Mutating a minibinder against a Streptomycetaceae carrier domain-containing protein

The target is a carrier domain-containing protein from Streptomycetaceae, or possibly one domain of it: MTLHPMVPEWLGPAEWDEAEDATGVTAPTPAELAAADPAARAALVEEYLRHEVAGILRTDPERVDPASPLTVVGIGSRTGVELQRRVHGAIGVELDLRTVLGAASITGLAAHTAESVAGVITASAARG

The starting binder is: PSAAELTAIIRRNLSITRTLVKALAADKGLPKKERRRKLLDLRADLLEIAYYIEMKEEDTGASTEEDVKDFSELVAEFRKVVQ

The two are predicted to dock like this:
Amino acid sequence: MTLHPMVPEWLGPAEWDEAEDATGVTAPTPAELAAADPAARAALVEEYLRHEVAGILRTDPERVDPASPLTVVGIGSRTGVELQRRVHGAIGVELDLRTVLGAASITGLAAHTAESVAGVITASAARG
Amino acid sequence: PSAAELTAIIRRNLSITRTLVKALAADKGLPKKERRRKLLDLRADLLEIAYYIEMKEEDTGASTEEDVKDFSELVAEFRKVVQ
């Protein structure tokens, strides 16, 4: 189920990624993601996620261990929803909250997210 | 967590979030940027409640009918606050 039956579409991330909601974290561009092979794409997404997590937790990216579980780093339910919103706004991937909170590491989440990016790039190209 | 523990979490979060929604609705003089931040915070709070309701249903099998009803009423109240 892509949307919870109880959550209306207007609460979904697409309605909440206005320009004024931008975080200032630089995301990989669609061109960079499209040009990257799978390993490079995962690395680009990992660096991006590390910076978003650091921003949410108000710490330096160098202090965010990409090998630690997101919950150990400090991401909980509330901050996980914020990460979901930021990722959707920046690169178009809708991450499931259970996936974010269950991720063994930022590295693992980045690999998962990078696989989803491939689908978003393909779908975007097909639409023109 | 047990069904009872999840119910307590859901009810507490509904109560707190309802209070914050009402407070935002009453705050007429709040600057636009600060209001938007609060709206994003409340959206996140609502989605967290939905997460716990789903967990209760999927992980324990307990009825969530009343939780969903209360959540939907709160979402409707929040919608009136969102411009």

Every structure and binding outcome here is computed, and none has been measured.

The first variant makes R79→H in the binder's third helix, where the arginine rests against target W10. Following this mutation, the complex shows essentially unchanged predicted binding. Histidine also rests on W10, so its ring apparently serves about as well. The starting design remains the baseline.

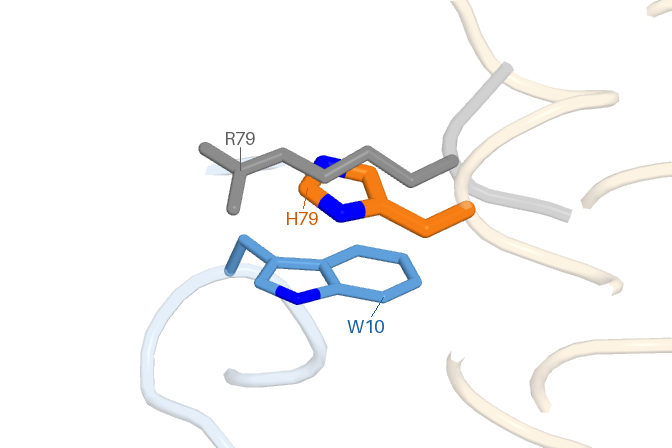
R79→H beside target W10, with the old side chain in gray, the new one in orange and the target in blue. These views use one predicted model apiece and draw its polar contacts as dashes; the text follows the consensus of the predictions, so the two can differ.

In the binder's second helix, E48→V replaces a glutamate that lies against target S77. The predicted effect on binding is an improvement. Valine keeps that contact, and the gain may come from no longer partly burying a charge that has no salt-bridge partner on the target. This variant becomes the baseline.

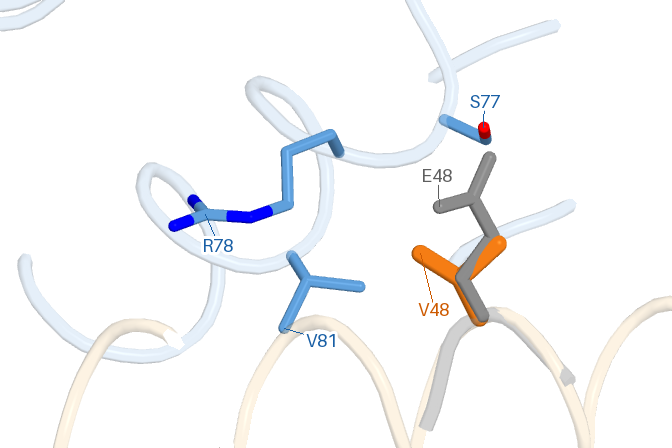
E48→V with target S77, R78 and V81.

R79→H is now tried on this new background, again replacing the arginine on target W10. Incorporating it is not expected to alter affinity appreciably. Histidine retains the W10 contact, while binder R36 loses its salt bridge to target D21 at no evident cost. R79 stays.

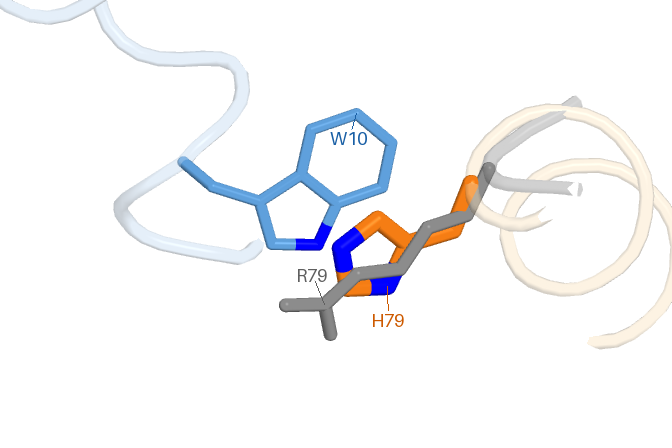
R79→H on the V48 background, beside target W10.

L20→E changes a first-helix leucine that has no lasting contact with the target. Engineered into the baseline, the mutation preserves predicted binding. Glutamate finds no partner either, which probably explains the indifference, and L20 is retained.

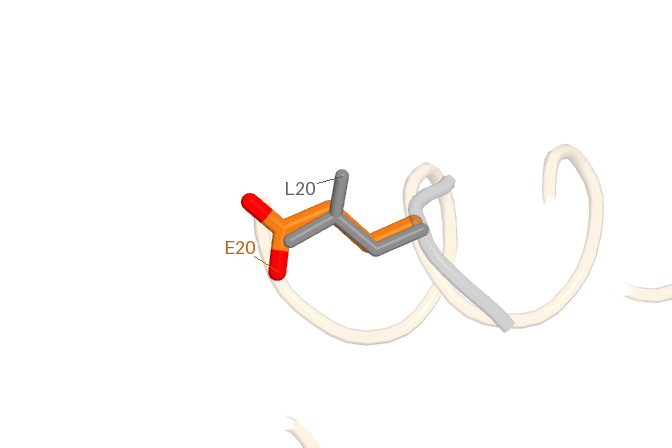
L20→E, with no target residue near enough to be drawn.

The next variant combines Y51→I, E54→S and V75→I. In the second helix, Y51 lies against target L97, R98 and L101, and E54 against target H4. In the third, V75 meets target P8, W10 and L11. Following these mutations, the complex shows improved predicted binding.

I51 now contacts target L3 and R98, S54 only grazes the target, and I75 sits on target P8 and W10. Binder L47 shifts from target V81 to L97, and binder V48 leaves target S77. Binder R36 gives up its salt bridge to target E20 and gains a hydrogen bond to the backbone of target W16, though it also nears the like-charged target R85. The interface seems to settle differently, and no single mutation can take the credit. All three enter the baseline.

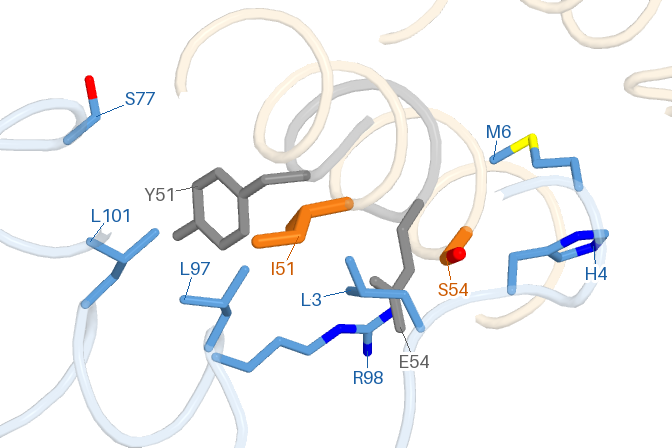
Y51→I and E54→S with target L3, H4, M6, S77, L97, R98 and L101.

F71→M replaces a third-helix phenylalanine that leans on target M6. Judged against the baseline, the computed effect on binding is an improvement. Methionine touches the same residue, and its flexible chain may fit there more comfortably than a rigid ring. M71 is carried forward.

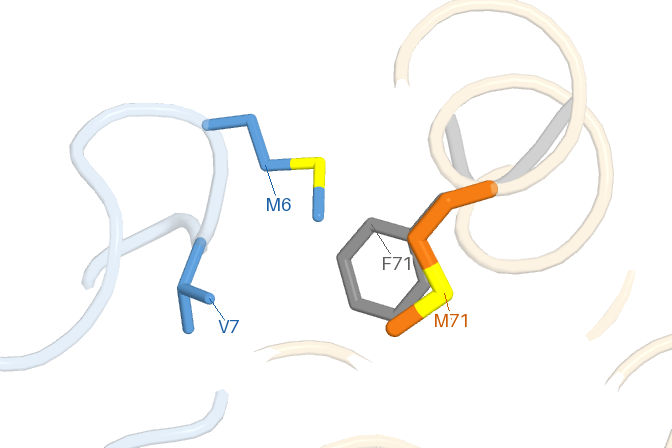
F71→M with target M6 and V7.

A44→M lengthens a second-helix side chain that sits against target R78 and V81. Incorporating it is predicted to reduce affinity sharply. The binder can no longer be placed reliably on the target. The helices probably approach too closely here to admit methionine, and A44 stays.

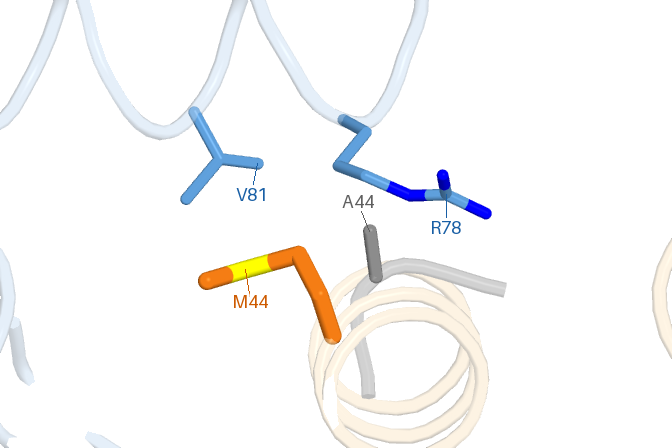
A44→M with target R78 and V81.

R36→D, L39→E and I53→V arrive together in the second helix. R36 hydrogen-bonds to the backbone of target W16, touches target E18 and pairs with target D21. L39 rests on target W16, and I53 on target H4. Engineered into the baseline, these mutations greatly loosen predicted binding, leaving no dependable model of the complex. New negative charges beside an acidic stretch of the target are a plausible cause, although the mutations cannot be judged separately. None is kept.

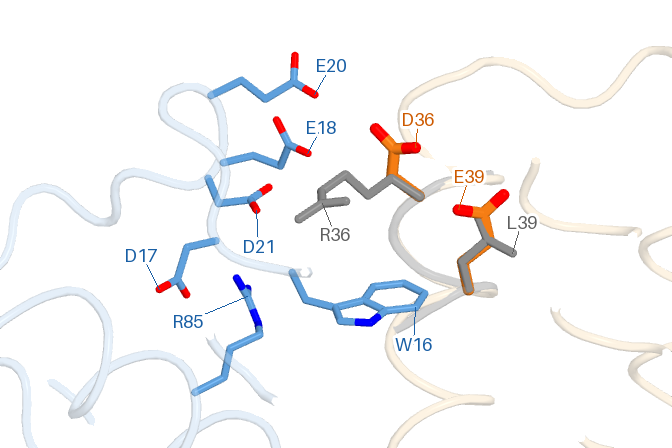
R36→D and L39→E laid onto the baseline's pose, with target W16, D17, E18, E20, D21 and R85.

Near the end of the third helix, V82→L enlarges a residue that touches target W16. Following this mutation, the complex shows about the same predicted binding. Leucine reaches target W10 as well as W16, so there seems to be room for it, but the added contact brings no clear gain. V82 remains.

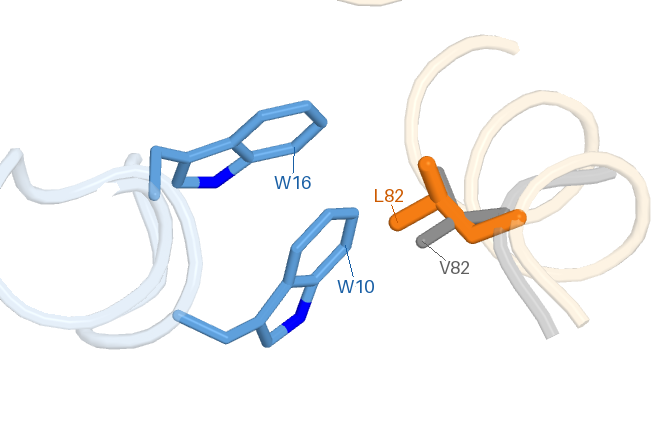
V82→L with target W10 and W16.

F78→Y adds a hydroxyl to the third-helix ring that nestles among target W10, L11 and W16. The predicted effect on binding is a large reduction, and the binder's position becomes uncertain. The hydroxyl probably crowds this nonpolar site or is buried without a hydrogen-bond partner. The baseline keeps F78.

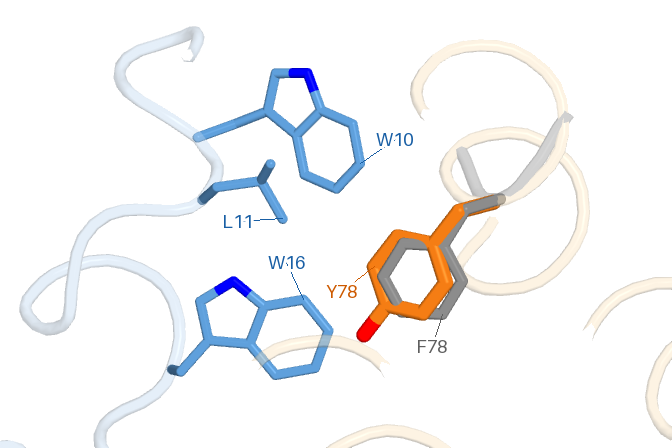
F78→Y laid onto the baseline's pose, with target W10, L11 and W16.

Another variant combines R43→E, L47→Q and V82→N. In the second helix, R43 hydrogen-bonds to the backbone of target L11 and lies along L11 and W16, while L47 touches target L97. V82 contacts target W16. Incorporating these mutations is expected to cut affinity severely, and no trustworthy bound arrangement emerges. Glutamate cannot donate arginine's hydrogen bond, and the amides put polar groups against nonpolar surfaces. Any of these could contribute, and all are dropped.

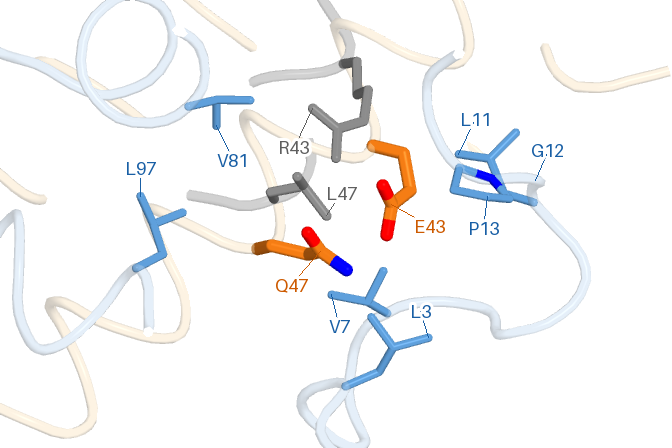
R43→E and L47→Q with target L3, V7, L11, G12, P13, V81 and L97.

L20→F, L47→I and M55→A are tried together. L20 now just brushes target R78, L47 rests on target L97, and M55, also in the second helix, skims target R98. Engineered into the baseline, the set markedly loosens predicted binding. F20 and A55 make no lasting target contact, and I47 meets target L3 and V81 instead of L97. Target R98 loses both its contact with binder I51 and its salt bridge with binder E58. That disruption may explain the result, but which mutation causes it is unresolved. The baseline stands.

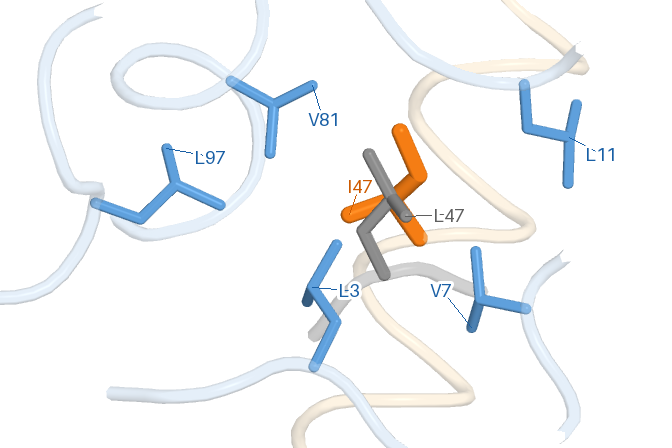
L47→I with target L3, V7, L11, V81 and L97.

R79→L puts a branched hydrocarbon in place of the arginine on target W10. Following this mutation, the complex shows severely impaired predicted binding and has no well-defined arrangement. Since histidine was tolerated on earlier backgrounds, the site may prefer a flat, polar group that can lie against the tryptophan ring. R79 is retained.

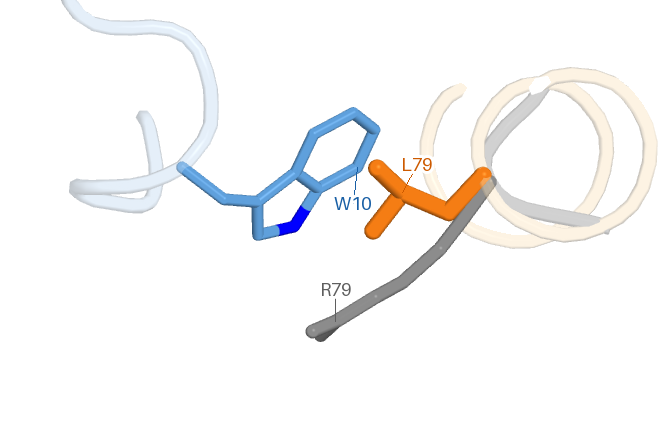
R79→L laid onto the baseline's pose, beside target W10.

R37→F replaces a second-helix arginine that has no persistent target contact. The computed effect on binding is a large reduction. Phenylalanine finds no steady partner either, yet binder L47 moves from target L97 to V81, binder V48 returns to target S77, and binder I51 loses target R98. The local contacts do not explain this distant shift. R37 stays.

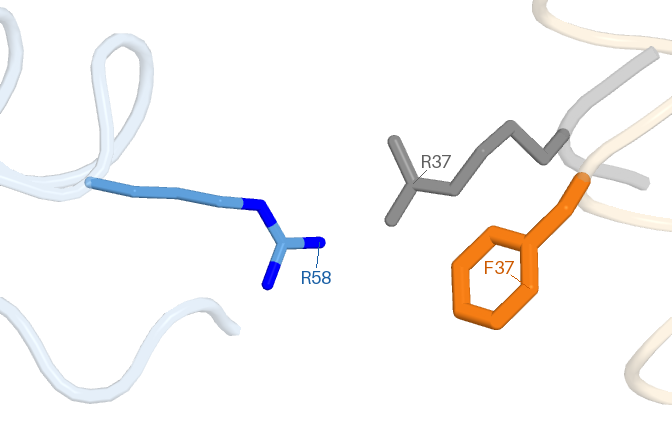
R37→F with target R58.

V68→I extends a third-helix side chain that touches target M6. Incorporating it is predicted to leave affinity about the same. Isoleucine keeps M6 and adds target H4, suggesting spare room but little to gain from filling it. The baseline keeps V68.

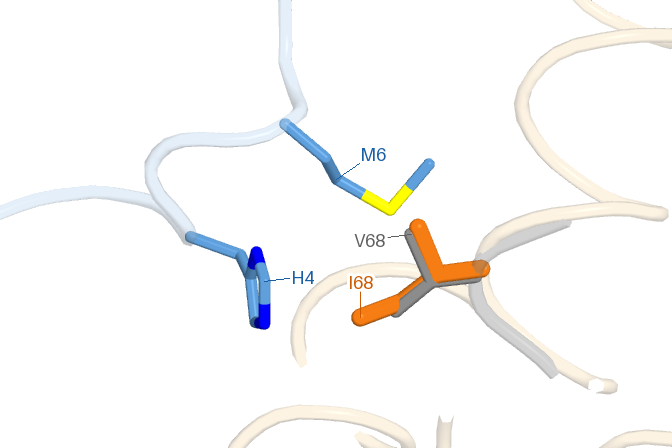
V68→I with target H4 and M6.

L39→V shortens the second-helix leucine on target W16. Engineered into the baseline, the mutation loosens predicted binding. Valine still touches W16, but it may cover the ring less well, and its branching next to the backbone is less suited to a helix. L39 is kept.

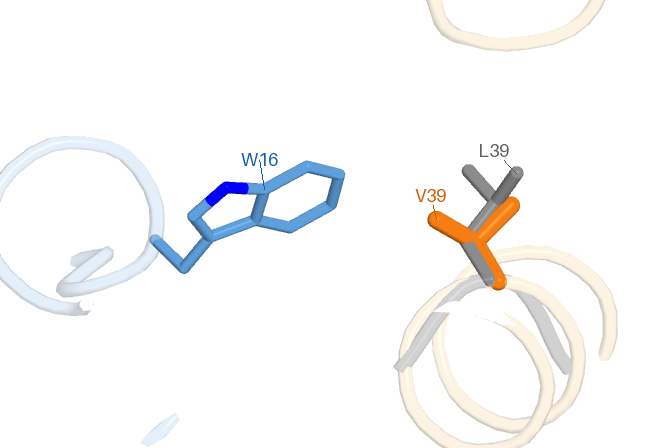
L39→V beside target W16.

The best design overall carries E48→V, Y51→I, E54→S, F71→M and V75→I. Its complex is confidently modelled, and its predicted binding is far better than that of the starting design.

Its sequence is: PSAAELTAIIRRNLSITRTLVKALAADKGLPKKERRRKLLDLRADLLVIAIYISMKEEDTGASTEEDVKDMSELIAEFRKVVQ

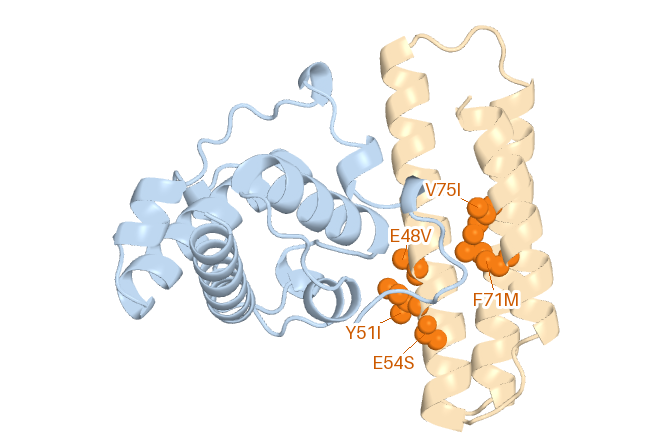
The final complex, with the target in pale blue, the binder in pale orange and the mutated side chains as orange spheres.

The predictions favor a binder whose second and third helices cover target W10, L11 and W16 with well-fitted nonpolar side chains. Binder L39, L40, I75, F78 and V82 provide that cover, with leucine preferred over valine at 39 and phenylalanine over tyrosine at 78. Binder R43 adds a hydrogen bond to the target backbone, and position 79 suits arginine or, on earlier backgrounds, histidine. Against target M6, methionine is favored at binder position 71, and valine or isoleucine at 68.

Along the rest of the second helix, the models favor a small residue at 44, valine over glutamate at 48, and L47 and I51 against target L97 and R98. Complementary charges surround this packing: binder R36 pairs with target D21, binder D41 and D45 with target R78, and binder E58 with target R98. The predictions argue against bulk at binder position 44, a hydroxyl at 78, leucine at 79 and phenylalanine at 37. Less certainly, because these mutations came in groups, they also discourage acids at 36, 39 and 43 and polar side chains at 47 and 82.